# A nanobody against a LexA DNA-binding domain

An arginine projects from a helix of the target, with leucines and a phenylalanine to one side and glutamates to the other. The target is a LexA repressor DNA-binding domain-containing protein from Comamonadaceae, and the binder is a nanobody. However plausible they look, all structures and binding effects here are computed, not measured.

Target: MRAPSERSLQVLAFMREFLAENDQLPPACVIAKHFGWASANAAQEHINSLRGHGLVETNACGKLRFVRATPNATE

Starting nanobody: QVQLVESGGGVVQAGGSLRLSCAASGSGVIILVMAWYRQAPGNVRRLVAAIMTGDGKTNYEDSVRGRFTISRDNAENTVSLQMNSLKPEDTAIYYCNVFSYDDENFRGEDSWGQGTQVTVSS

In silico complex, binder last:
Amino acid sequence: MRAPSERSLQVLAFMREFLAENDQLPPACVIAKHFGWASANAAQEHINSLRGHGLVETNACGKLRFVRATPNATE
Amino acid sequence: QVQLVESGGGVVQAGGSLRLSCAASGSGVIILVMAWYRQAPGNVRRLVAAIMTGDGKTNYEDSVRGRFTISRDNAENTVSLQMNSLKPEDTAIYYCNVFSYDDENFRGEDSWGQGTQVTVSS
């Protein structure tokens, strides 16, 4: 498996910072706005790459989150 | 894995200045965010300042904005926090934090320094 691209890693870094401020990961449109991209599609491609690398996932509501180390001891 | 060595803490009078430094070392990682957190007695550890290594953008807690400056030396993987106009409420243990991509294990990882005490006397 190849490492994520440098730009995808910059997206990951932004997602980490956004989570710290907002208690959730940013949607594709917010990512695109931050990086100055004309379309959310470019951001979605990076999100898809990060998901394929196992770095982010979707929760039961379809919202993005960082991959959790364990399911949760409290179940 | 990333190993962090912090320095620069101490005791200072209100209105004074301190500069914290944190050197990061490790192989097989790409450093993405470098940050300082602090923890006062009886409180949770809270973000003070962060810098993204890709574009150099910074983020600050509201209470330190304009007084603290985070900076990074790319050549040495060292992050610094210049703390000016210090107040007694800035008293805390300050922790260096690095968020990195671990190329060996293919995951994001947070690493923490040992903590350095900053005490601001009135």

Residues are numbered sequentially along each chain, not by an antibody scheme. Mutations are always in the binder, and each design is compared with the working design, the best so far.

## The leucine-rich end of the site

With I30R in CDR1, predicted affinity is higher. The starting nanobody has no reliable placement on the target, whereas R30 now rests against target L9, perhaps through its aliphatic stem. This becomes the working design.

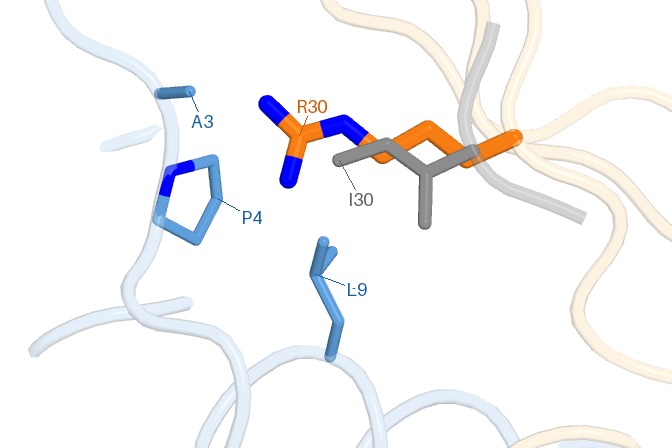
I30R near target A3, P4 and L9, with the old side chain gray, the new one orange and target residues blue. Each close-up shows one of several predicted models, with close polar atoms joined by dashes; the text follows the consensus of the predictions, so the two can differ.

R30I with G108L in CDR3 is predicted to bind much more tightly. The restored isoleucine still meets target L9. Where G108 only grazed target L55, leucine packs against L12, L55 and F66, a good match for a nonpolar side chain. Binder L32 gains target L9 and L12, and V33 gains R16, while F99 loses L12. Only G108L separates this new working design from the start, so it accounts for the gain over that sequence.

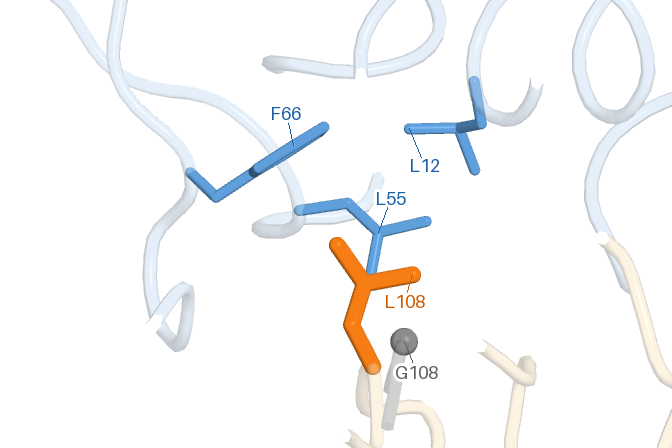
G108L with target L12, L55 and F66.

Computed binding goes up with G54L in CDR2 plus F106G and E109L in CDR3. L54 covers target L9 and Q10, where glycine only brushed Q10. Position 106 trades target M1 for faint contact with H53 and L55, and 109 has no lasting contact either way. Binder M52 and K57 lose target F14 and H34, respectively. The credit cannot be divided, and all three mutations are carried forward.

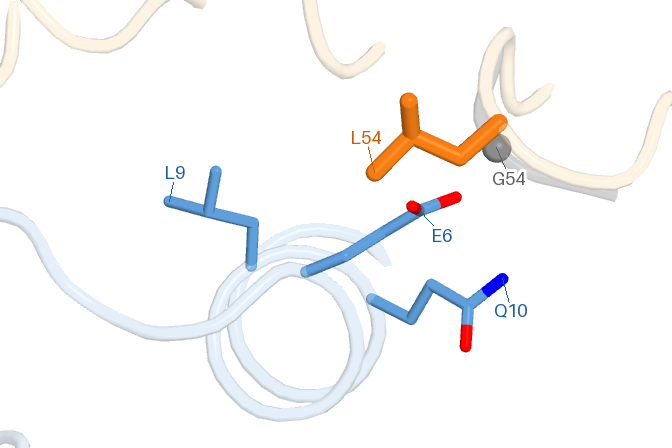
G54L with target E6, L9 and Q10.

## The central helix and its flanks

N59R with F99K is predicted to be severely damaging. Binder N59 had hydrogen-bonded to target E21, and F99 had packed against R16 and F66; now the complex has no dependable arrangement. Lysine beside target R16 could be repelled, though either mutation may be responsible. Both are dropped.

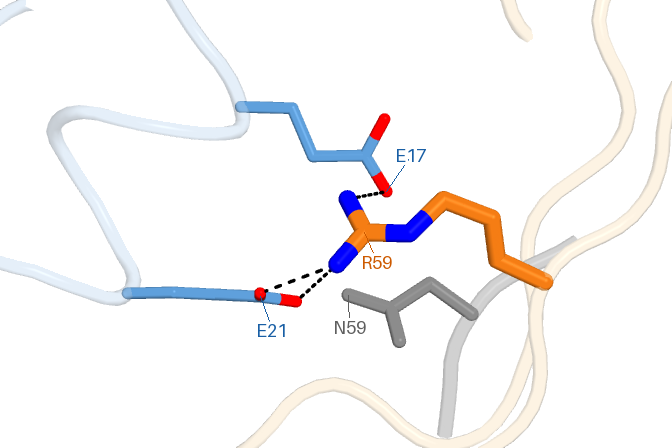
N59R with target E17 and E21.

Predicted affinity is far lower for M52Y with Y101V, which is also set aside. Binder M52 lay on target A13 and E17, and Y101 spanned P4, L9 and L55. The new binding mode is uncertain. A rigid ring may fit poorly at 52, or valine may be too short at 101.

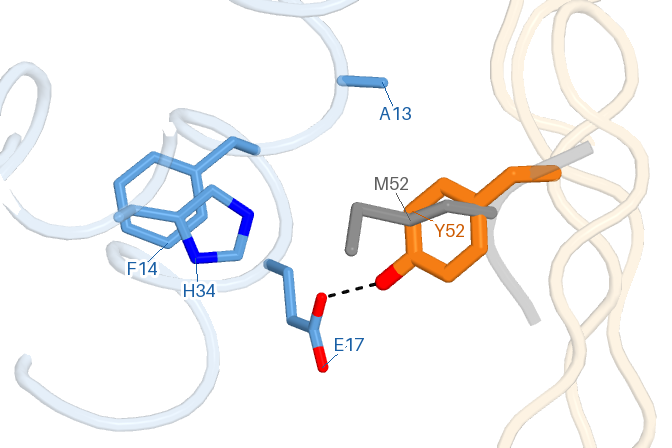
M52Y with target A13, F14, E17 and H34.

The combination of L54P, R107N and D110G is predicted to bind much more weakly and is discarded. Proline keeps target Q10 but exchanges L9 for A13, while position 107 stays marginal. G110 merely skims target N72, giving up the salt bridge from D110 to target R16. That lost charge pair is a plausible cost, although proline may also strain CDR2.

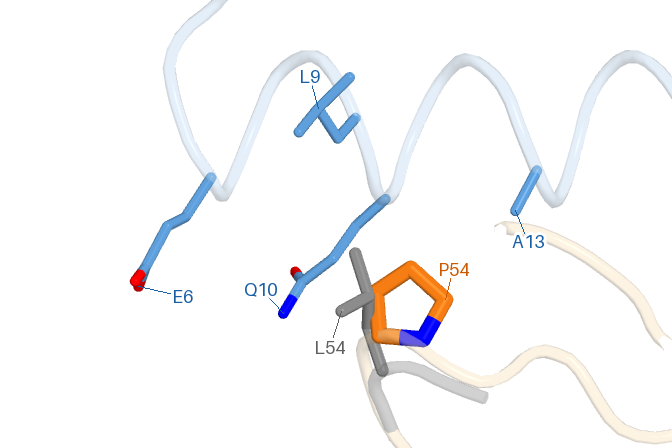
L54P with target E6, L9, Q10 and A13.

For N59Y with F99Y, computed binding goes down sharply. No credible placement remains to replace the hydrogen bond from binder N59 to target E21 or the packing of F99 on R16 and F66. The contacts cannot apportion blame, and neither tyrosine is kept.

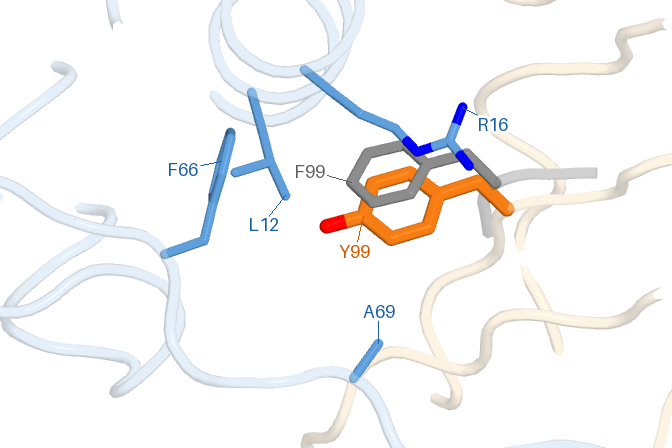
F99Y with target L12, R16, F66 and A69.

## Around target R16 and F66

A50V, F99W and L108V together give much lower predicted affinity. V50 sits more firmly on target E17 than alanine did, and W99 adds L12 to R16 and F66. But the shorter V108 loses F66 and scarcely reaches L12 and L55. Binder L32 loses target L12, V33 loses E17, and Y37 loses its hydrogen bond to R16. Added bulk in one place may unseat neighbors, and the working design stays.

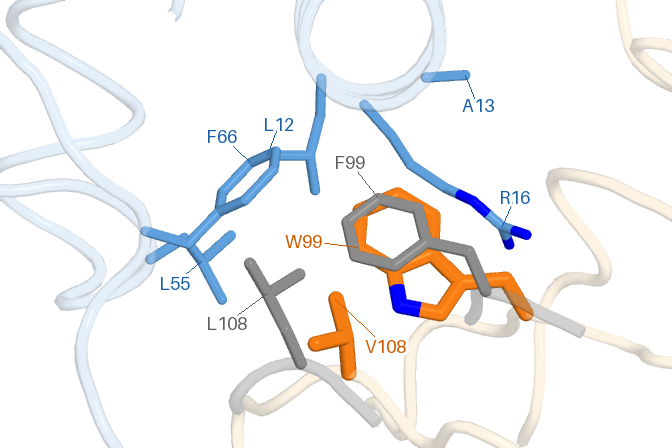
F99W and L108V with target L12, A13, R16, L55 and F66.

L108G with D110N is predicted to be highly damaging and is not retained. Glycine vacates the nonpolar patch, leaving a trace of contact with target L55. N110 touches target E75 and hydrogen-bonds to R16, but cannot form a salt bridge. Binder M52 gains target F14, while I30 loses L9 and Y37 loses its bond to R16. The lost leucine is a likely contributor, given its earlier effect.

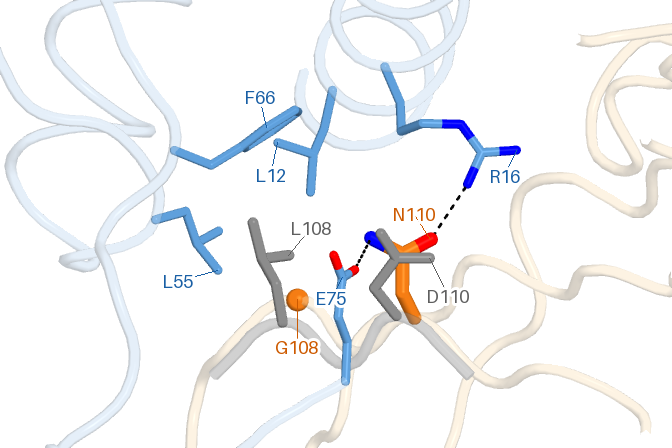
D110N and L108G with target L12, R16, L55, F66 and E75.

Computed binding goes down with I30V and D110E, so both are left behind. Valine, one carbon shorter, hardly reaches target L9. Glutamate preserves the salt bridge to target R16, so the cost may lie in the thinner packing or in accommodating a longer acid.

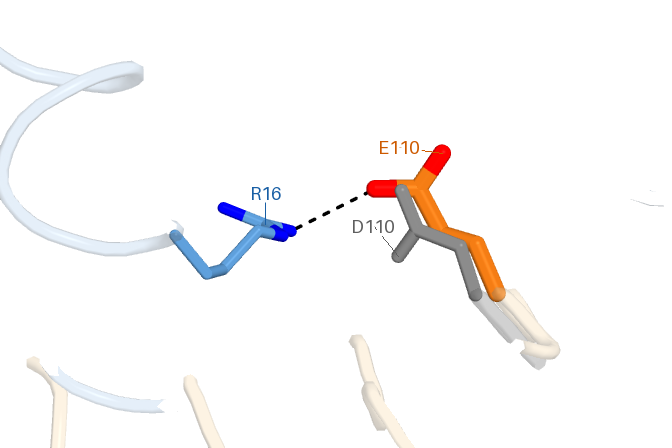
D110E with target R16.

## The helix face under CDR1 and its neighbors

V33Y with L54V is predicted to bind far more weakly and is rejected. Position 33 shifts from target A13 and E17 to R16 and E17, and binder L32 picks up A13. V54 holds target Q10 but loses L9. The ring may crowd the helix, though the contacts alone do not explain so large a drop.

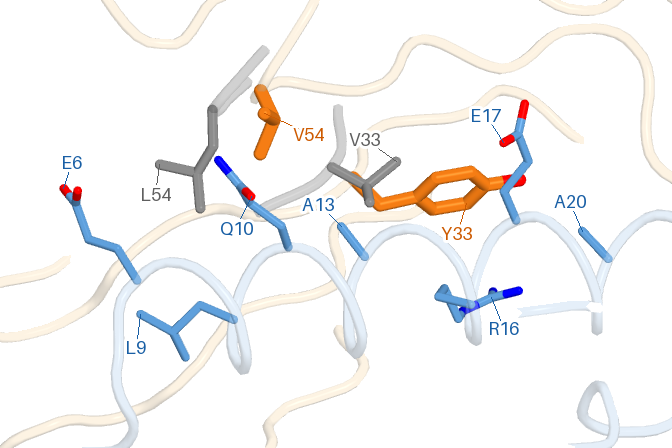
V33Y and L54V with target E6, L9, Q10, A13, R16, E17 and A20.

V33T is predicted to be tolerated, with essentially no change. Threonine resembles valine in shape and keeps target A13 and E17, suggesting room for a hydroxyl here. The working design retains valine.

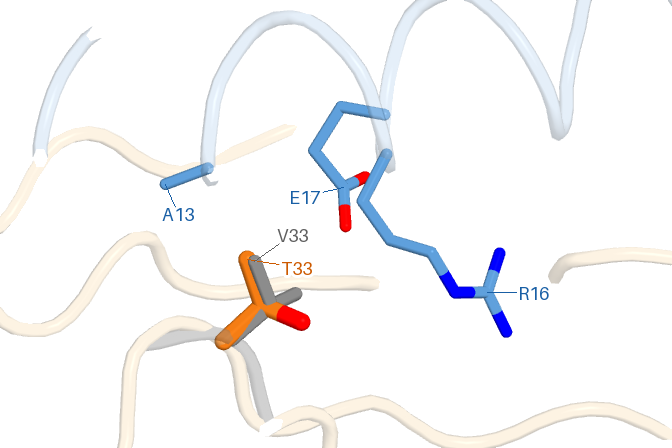
V33T with target A13, R16 and E17.

With F99V alone, predicted affinity is far lower. Phenylalanine had packed on target R16 and F66, and with valine no convincing complex emerges. A small branched side chain probably cannot replace a flat face lying against an arginine and another ring. F99 stays.

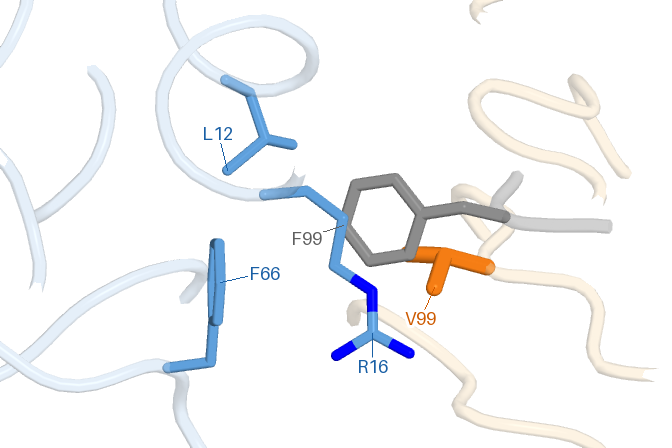
F99V with target L12, R16 and F66.

F99Y on its own sends computed binding steeply down. Tyrosine keeps target R16 but loses F66, while binder M52 gains F14. The hydroxyl may displace the ring from its nonpolar neighbor. This mutation, again dropped, could by itself explain the earlier result with N59Y.

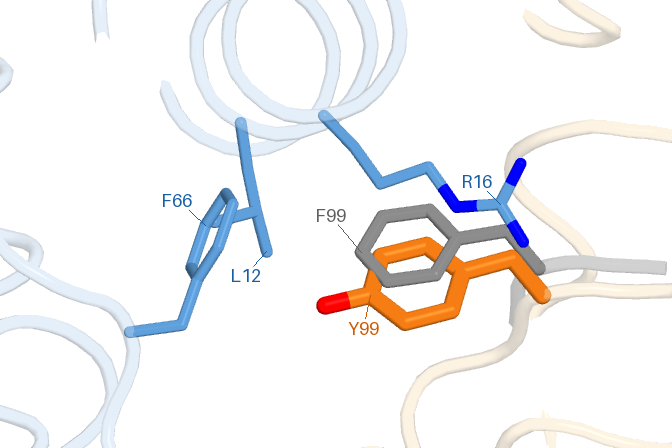
F99Y with target L12, R16 and F66.

V33L is predicted to be advantageous. Leucine exchanges target A13 for R16 and keeps E17. In the framework, binder Y37 gains target A20, and L47 gains A20 and E21. Y33 met the same target residues as L33 without these additions, so a flexible aliphatic chain may seat the helix better. L33 enters the working design.

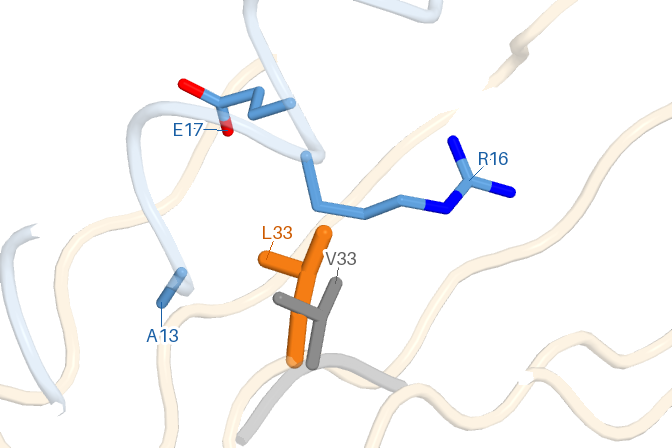
V33L with target A13, R16 and E17.

L54A with D103N leaves predicted affinity about the same and is not adopted. Alanine keeps target Q10 but loses L9, and position 103 only grazes A3 either way. The contact between 54 and L9 therefore seems dispensable, and a poor explanation for the losses in the P54 and V54 designs.

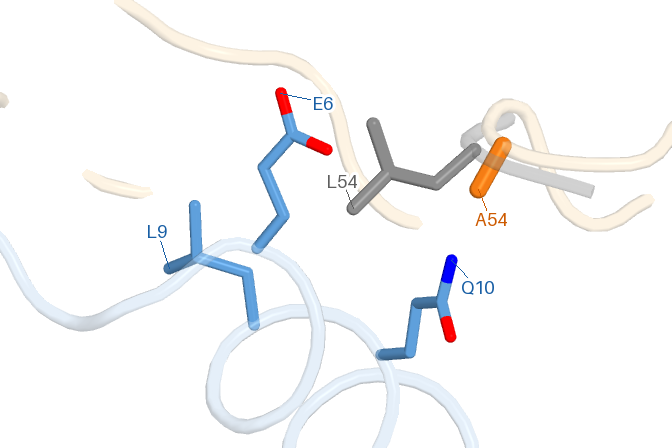
L54A with target E6, L9 and Q10.

## The whole interface

The best design carries V33L, G54L, F106G, G108L and E109L. It is predicted to bind much more tightly than the start, with a confidently modelled interface.

Final nanobody: QVQLVESGGGVVQAGGSLRLSCAASGSGVIILLMAWYRQAPGNVRRLVAAIMTLDGKTNYEDSVRGRFTISRDNAENTVSLQMNSLKPEDTAIYYCNVFSYDDENGRLLDSWGQGTQVTVSS

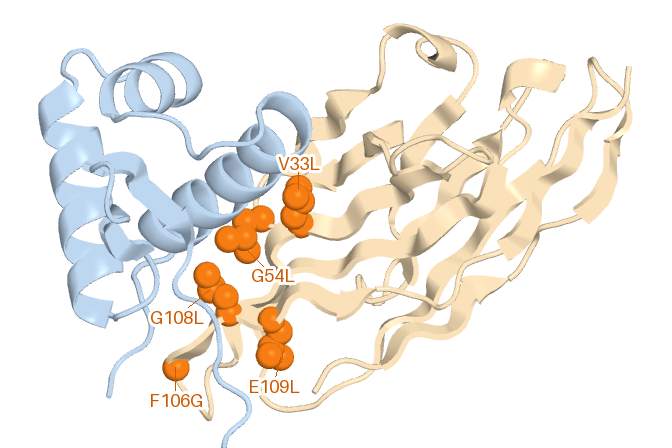
The final complex, with the target pale blue, the binder pale orange and side chains that differ from the start as orange spheres.

The predictions favor nonpolar cover for target L9, L12, L55 and F66. The clearest needs are leucine at binder 108 and phenylalanine at 99, with I30, L32 and Y101 extending that cover. They also favor a well-surrounded target R16: binder L33 and F99 pack against it, Y37 and N97 hydrogen-bond to it, and D110 pairs with its charge. Along the helix, binder M52 covers target A13, F14 and E17, L47 meets A20 and E21, and N59 hydrogen-bonds to E21. Position 54 appears to accept leucine or alanine.

The predictions argue against valine or tyrosine at 99 and against shrinking 108. Removing the acid at 110, shortening 30 or 101, placing tyrosine at 33 or 52, and replacing N59 also look unfavorable, though these were tested only alongside other mutations.